# Varying a nanobody against a Streptomyces carrier domain

The target is a carrier domain-containing protein from Streptomyces, or possibly one domain of it: MTDHHTAPPEPTAPGRVRAVVTEEWSGALGLPRSPQLRGDEDFFEIGGNSMQAIVMLDRIGARLAVEPSVEALYLDGTLDALVEHCEDVVREEHRAGHVTGGRDTGPR

The starting binder is a nanobody: QLQLVESGGGLVQAGGSMRLSCAASGSTKNAAFGWHRQAPGKQRELVAAINAELIFYDDSVKGRFTISRDNTKNTVYLQMNSLKVEDTAVYYCARRRIGGGGKFYWGQGTQVTVSS

The two are predicted to dock like this:
Amino acid sequence: MTDHHTAPPEPTAPGRVRAVVTEEWSGALGLPRSPQLRGDEDFFEIGGNSMQAIVMLDRIGARLAVEPSVEALYLDGTLDALVEHCEDVVREEHRAGHVTGGRDTGPR
Amino acid sequence: QLQLVESGGGLVQAGGSMRLSCAASGSTKNAAFGWHRQAPGKQRELVAAINAELIFYDDSVKGRFTISRDNTKNTVYLQMNSLKVEDTAVYYCARRRIGGGGKFYWGQGTQVTVSS
Repeated sequence: MTDHHTAPPEPTAPGRVRAVVTEEWSGALGLPRSPQLRGDEDFFEIGGNSMQAIVMLDRIGARLAVEPSVEALYLDGTLDALVEHCEDVVREEHRAGHVTGGRDTGPR
Repeated sequence: QLQLVESGGGLVQAGGSMRLSCAASGSTKNAAFGWHRQAPGKQRELVAAINAELIFYDDSVKGRFTISRDNTKNTVYLQMNSLKVEDTAVYYCARRRIGGGGKFYWGQGTQVTVSS
């Protein structure tokens, strides 16, 4: 049986964002659960495709209650850059005064 | 050395349309391309990008702008409809460098001016 914790801690914890993004990155690419991931490798250069990227971003968004942009993968497709993007988006949702933030919960 | 040459810019009235072209000296197949813009006094911002089947549009242009490419002509396009004064900027074509860790080749830019 799988151990499912569907209500994780508030997404404001910095270490949590990296953990979530790294998990979904590895899952999208079919990598082992305890990977020796390099943060400077590009998603598409190491074999990722557009479908895997879309699914990955959707799953990250669901877990962090944010909407990560495909823009991040265009600008810099590395794991470190994606983590930084997600940290920025989570931080911006907290500045708007919402703990359950997403694109639909705040001003545009 | 890869060269990107933008064309199609100019003066247009608000509500009008314009198509920008970016001619690449190398293949556009399987490459990530983007259109960026920089208005006076503002930072350069990504407007639209295309990477294989993955297409991005900034919220300010969704529904009005369309990025596309023709790999037989090694050309990327930005069709801009319902133009607003706020769209006034220098528009740059960019291609992501393969193996470059987030680096880009840039064109020289083309001015788009939208008059009211």

The site is largely helical. It offers the target's hydrophobic and aromatic Phe44, Met51, Ile54, Val70, Leu73, Tyr74 and Leu75, its polar Asn49 and Ser50, and its acidic Asp42, Glu45, Glu71 and Asp76.

All structures and outcomes here are computed, so experiments might show different effects on binding. Numbering runs sequentially along each chain and follows no antibody scheme. Every change is to the binder, whose three variable loops are CDR1, CDR2 and CDR3.

1. Phe33 to Glu in CDR1, with Phe56 to Pro in CDR2, scores below the starting design. Two aromatic rings go, but neither design can be placed reliably on the target, so no contacts explain the drop.

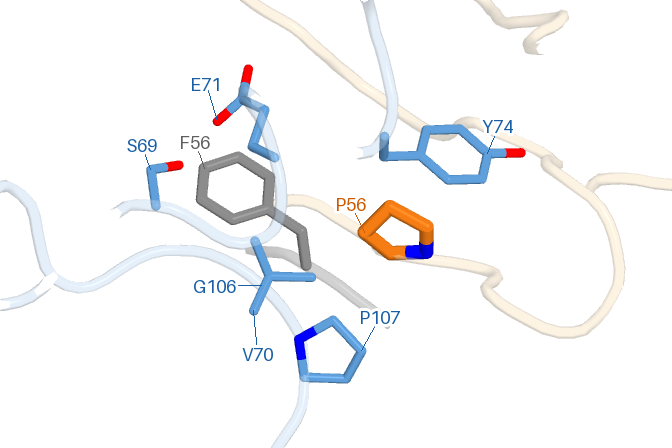
Phe56 to Pro, with the old side chain gray, the new one orange and target residues, including Val70, Glu71 and Tyr74, blue. These views use one predicted model apiece and draw its polar contacts as dashes; some don't hold up in repeat predictions, and the text doesn't count them.

2. Changing Leu54 to Glu in CDR2 and Gly102 to Arg in CDR3 also gives a score below the start. Both changes add charge, but where those charges would meet the target is uncertain.

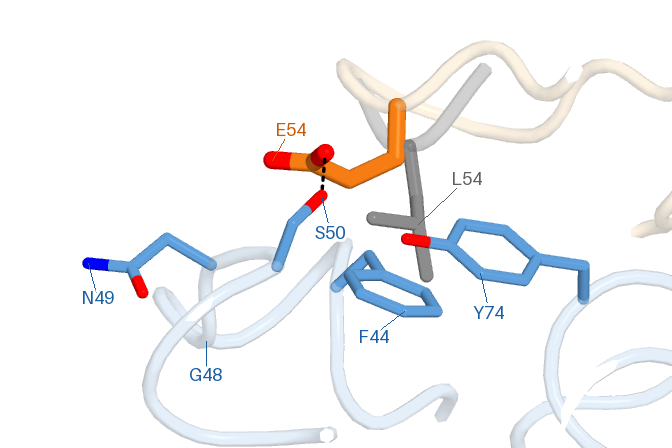
Leu54 to Glu, overlaid beside target Phe44, Asn49, Ser50 and Tyr74.

3. The mutant with Leu54 to Arg and, in CDR3, Arg97 to Gln scores below the start. Its placement is unresolved too. Position 54 may dislike charge of either sign, though each attempt includes a second change.

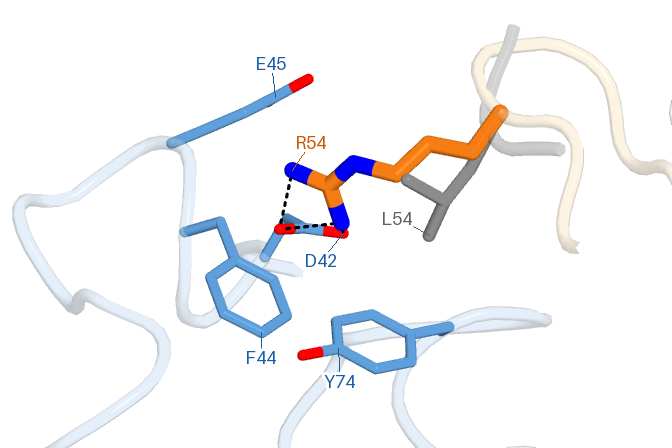
Leu54 to Arg, overlaid beside target Asp42, Phe44, Glu45 and Tyr74.

4. Arg96 to Tyr and Gly102 to Arg, both in CDR3, score below the start, which remains the best design so far. There is no dependable model of the complex to say why.

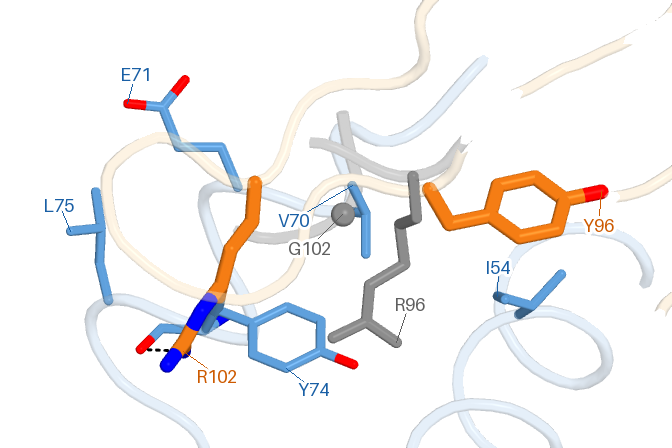
Arg96 to Tyr and Gly102 to Arg, overlaid beside target Val70, Glu71 and Tyr74.

5. With Asn51 to Val and Leu54 to Tyr in CDR2, the binder scores far above the start, and both changes are carried forward. It now takes a well-defined position. Val51 lies against target Ser50, Ile54, Val70 and Tyr74, while Tyr54 covers target Ile54 and Val70. A nonpolar branch and a broad ring plausibly suit this greasy patch, although their contributions cannot be separated.

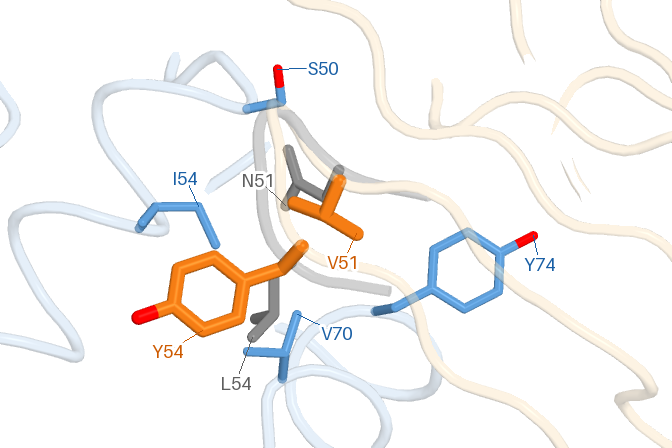
Asn51 to Val and Leu54 to Tyr, overlaid beside target Ser50, Ile54, Val70 and Tyr74.

6. Ala32 to Ile plus Gly34 to Leu, in CDR1, scores far below the best design so far. Beforehand, Ala32 rests on target Tyr74 and the Gly34 backbone hydrogen-bonds to it. Afterward, the binder has no clear placement, perhaps because larger side chains crowd the space that tyrosine needs.

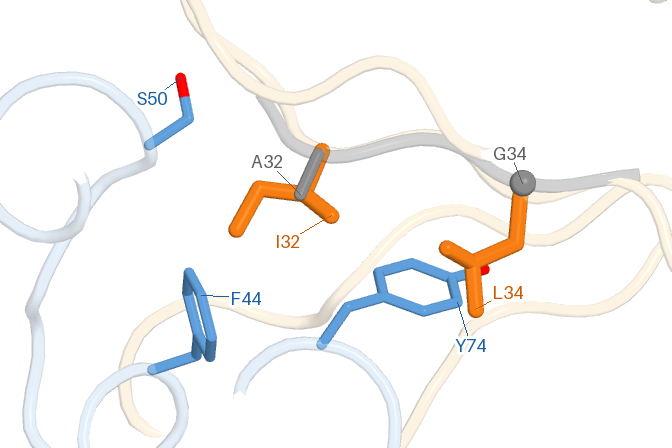
Ala32 to Ile and Gly34 to Leu, overlaid beside target Phe44, Ser50 and Tyr74.

7. Ala31 to Asp and Phe33 to Ile, in CDR1, score above the best design so far and are kept. Position 31 trades a backbone hydrogen bond to target Ser50 for a glancing contact, and position 33 only brushes target Tyr74 either way. Neither explains the gain directly. Between them, however, Ala32 now meets target Phe44, which suggests a better-seated loop.

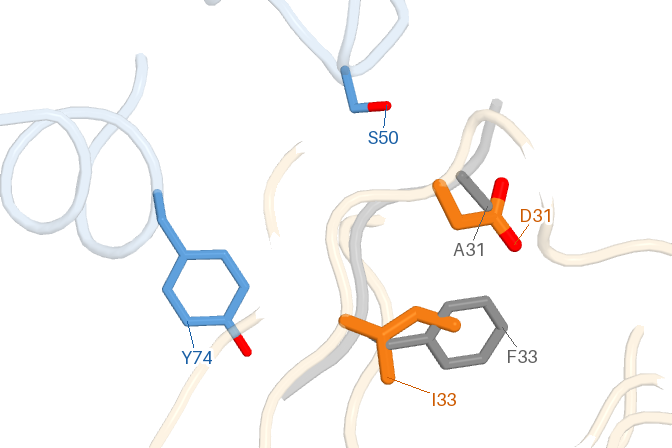
Ala31 to Asp and Phe33 to Ile, with target Ser50 and Tyr74.

8. Pairing Ala52 to Asn in CDR2 with Arg96 to Met puts the score far below the best design so far. Ala52 ordinarily sits against target Ser50 and Met51. Arg96 forms a salt bridge with target Asp42, lies along target Phe44 and Tyr74, and hydrogen-bonds to that tyrosine's backbone. Methionine can supply neither polar interaction, which may be part of why the mutant finds no settled position.

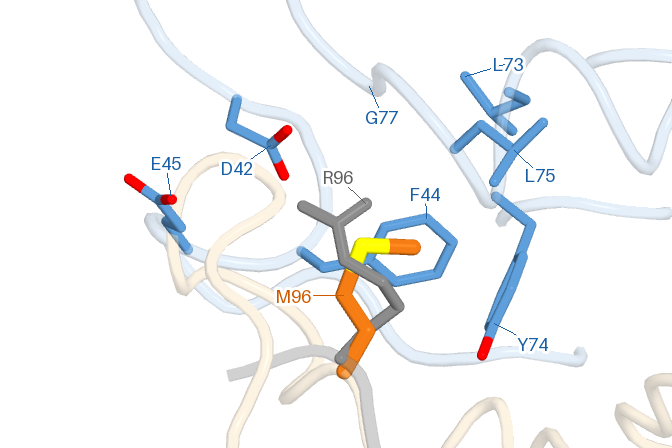
Arg96 to Met, overlaid beside target Asp42, Phe44 and Tyr74.

9. Ile33 to Leu with Arg96 to Glu likewise scores far below the best design so far, and its placement is uncertain. Ile33 has little contact to lose, so suspicion falls on the charge reversal, which would put an acid opposite target Asp42.

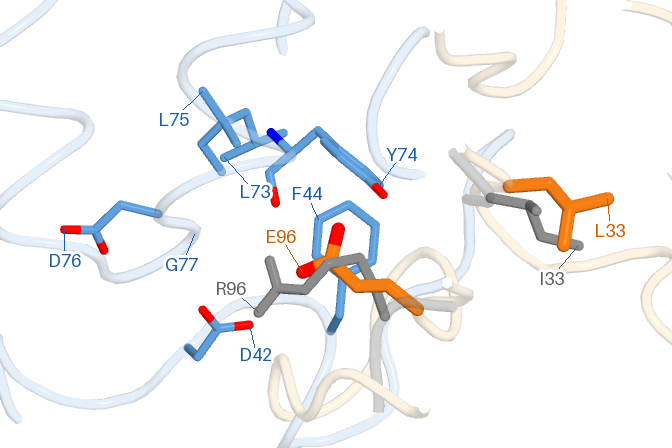
Ile33 to Leu and Arg96 to Glu, overlaid beside target Asp42, Phe44 and Tyr74.

10. The CDR2 mutant with Glu53 to Trp and Ile55 to Ser scores above the best design so far and replaces it. Glu53 has no lasting contact, whereas Trp53 reaches target Met51 and Ile54, nonpolar partners well suited to its large ring. Position 55 makes no consistent contact in either form. Nearby, Phe56 gains packing against target Val70 and Tyr74, while Gly34 loses its hydrogen bond to that tyrosine. The added hydrophobic cover probably outweighs the loss, and either change may help to seat Phe56.

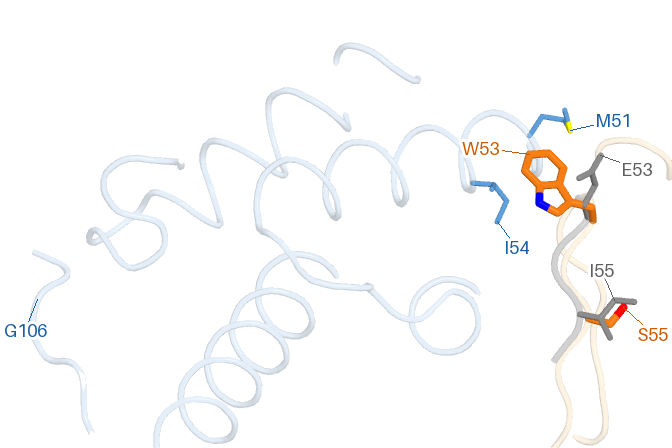
Glu53 to Trp and Ile55 to Ser, with target Met51 and Ile54.

11. Gly34 to Leu, together with Ile98 to Met in CDR3, scores far below the best design so far. Gly34 only grazes target Tyr74, as Ile98 does target Phe44, Glu45 and Gly47, yet the mutant cannot be placed with confidence. Both mutants carrying Leu34 fare this way, hinting that the position lacks room for bulk.

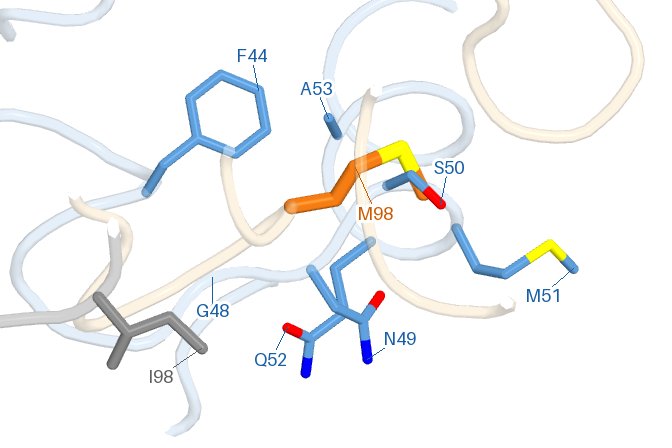
Ile98 to Met, overlaid beside target Phe44, Gly48, Asn49 and Ser50.

12. Changing Ala94 to Ile and Ile98 to Arg in CDR3 leaves the score far below the best design so far. Locally, contacts grow: Ile94 presses on target Tyr74, which alanine hardly reaches, and Arg98 lies along target Gly47, Gly48 and Asn49, hydrogen-bonding to the backbone of the first. Elsewhere, His36 stops packing against target Tyr74, and Arg96 and Arg97 lose hydrogen bonds to the target backbone at Leu73 and Glu45, respectively. Gly99 gains a backbone bond to target Phe44, but the new contacts seem to displace more useful ones.

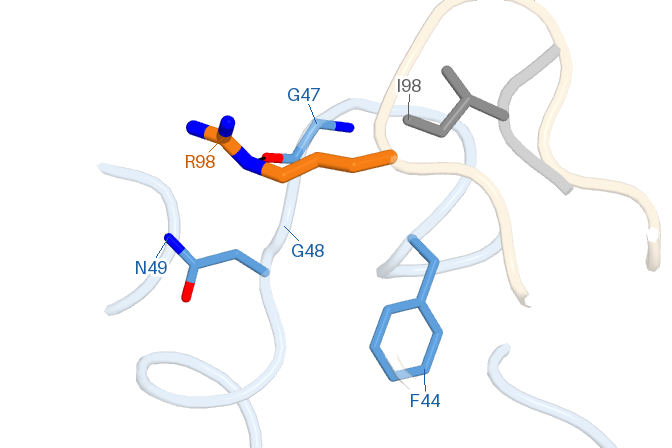
Ile98 to Arg, overlaid beside target Phe44, Gly47, Gly48 and Asn49.

13. Phe56 to Tyr, with Lys103 to Gln in CDR3, scores far below the best design so far. Phe56 touches target Val70, Glu71 and Tyr74, but Tyr56 keeps only the glutamate, and Val51 also loses target Tyr74. Neutral Gln103 gives up the lysine's salt bridge to target Asp76. The lost packing, the lost charge pair or both could be responsible.

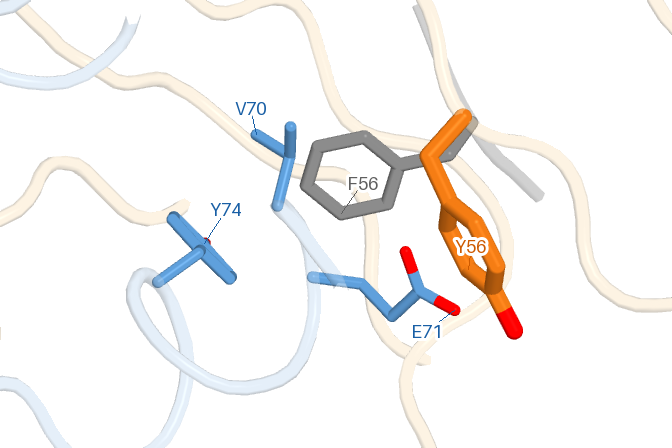
Phe56 to Tyr, with target Val70, Glu71 and Tyr74.

14. A mutant combining Asn30 to Met in CDR1 and Phe104 to Glu in CDR3 scores far below the best design so far. Asn30 rests on target Asn49 and bonds through its backbone to target Ser50, while Phe104 meets target Tyr74. Neither replacement holds a contact. In the framework, His36 lets go of target Tyr74 and Leu46 of target Glu71. New hydrogen bonds from Asp31 to target Ser50 apparently cannot compensate.

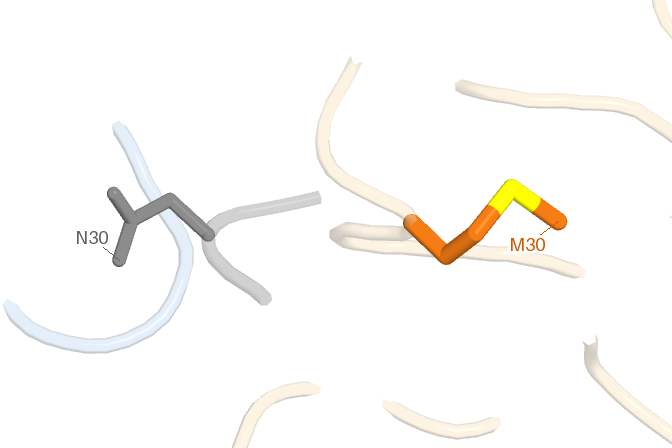
Asn30 to Met, with the old and new binders overlaid.

15. Val51 to Thr and, in CDR3, Gly99 to Lys score far below the best design so far, leaving no reliable placement. Threonine has valine's shape but would bring a hydroxyl toward target Ile54, Val70 and Tyr74. Gly99 pairs its backbone with that of target Glu45, an arrangement that may need glycine's flexibility.

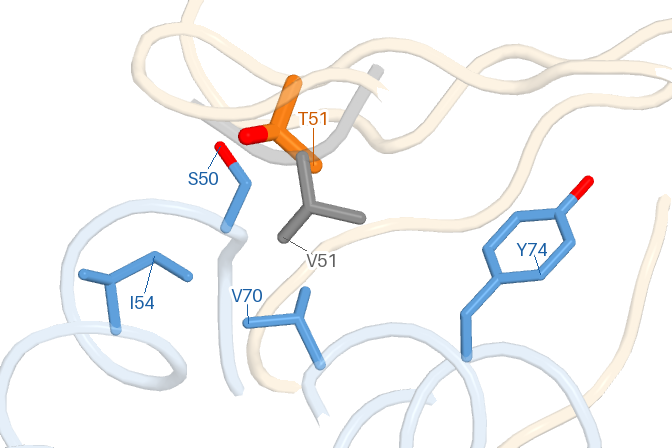
Val51 to Thr, overlaid beside target Ser50, Ile54, Val70 and Tyr74.

16. With Ala52 to Ile and Phe56 to Tyr, the binder scores far below the best design so far. Ile52 still touches target Ser50 and Met51 but lacks alanine's backbone hydrogen bond to the serine. Tyr56 again keeps only target Glu71, suggesting that its hydroxyl fits poorly here. Gly34 and Ile98 gain contacts, while Asn30, Ala32 and Leu46 lose some, so the disturbance appears to spread beyond CDR2.

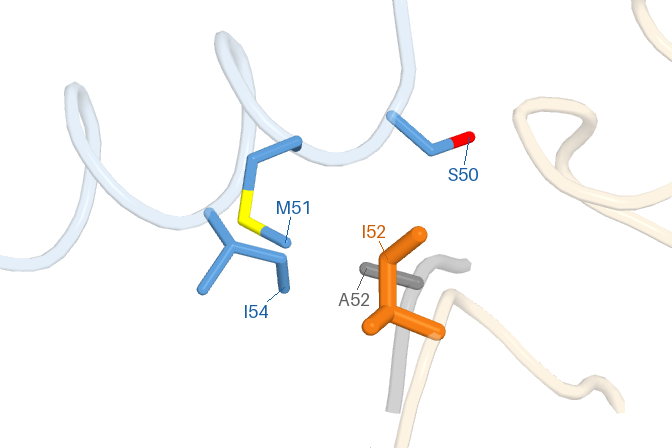
Ala52 to Ile, with target Ser50, Met51 and Ile54.

17. Ala49 to Met in CDR2, with Phe104 to Val, scores far below the best design so far. Both original residues lie against target Tyr74, and the mutant's placement is unclear. Methionine may crowd that ring, while valine may be too short to reach it.

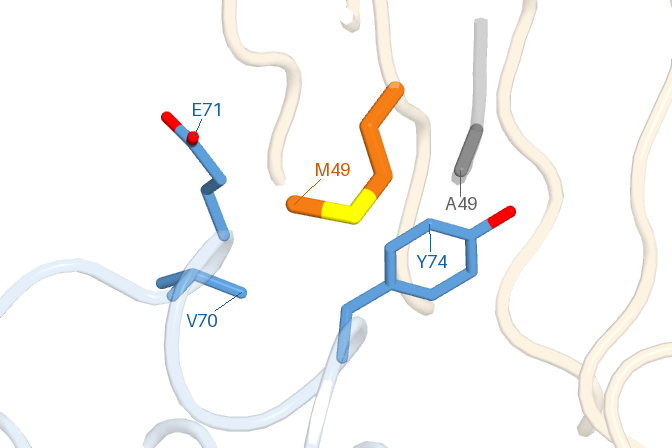
Ala49 to Met, with target Val70, Glu71 and Tyr74.

The best design overall is mutant 10, which scores far above the start. It carries Ala31 to Asp, Phe33 to Ile, Asn51 to Val, Glu53 to Trp, Leu54 to Tyr and Ile55 to Ser, and its interface is predicted with confidence.

Its sequence is: QLQLVESGGGLVQAGGSMRLSCAASGSTKNDAIGWHRQAPGKQRELVAAIVAWYSFYDDSVKGRFTISRDNTKNTVYLQMNSLKVEDTAVYYCARRRIGGGGKFYWGQGTQVTVSS

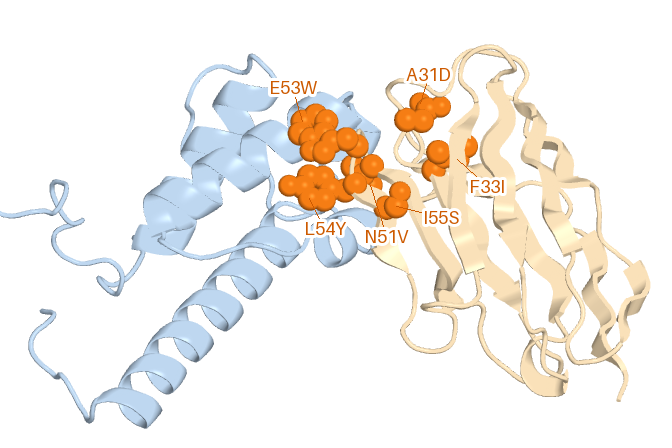
The final complex, with the target pale blue, the binder pale orange and side chains that differ from the start as orange spheres.

The predictions favor a binder that surrounds target Tyr74, using small side chains at 32 and 49, nonpolar Leu46 and Val51, the rings of Phe56 and Phe104, and a hydrogen bond from His36. Beside these, they favor aromatic Trp53 and Tyr54 over the patch formed by target Met51, Ile54 and Val70. Positive Arg96 and Lys103 answer target Asp42 and Asp76, while backbone hydrogen bonds tie binder positions 30 and 52 to target Ser50, and 97 and 99 to target Glu45.

Because the changes come in pairs, what to avoid at any one position is an inference. The predictions lean against bulk at binder positions 32, 34, 49 and 52, an added hydroxyl at 51 or 56, charge at 54, and the loss of Arg96, Lys103 or Phe104. They favor extra packing where it leaves most of the surrounding interface intact.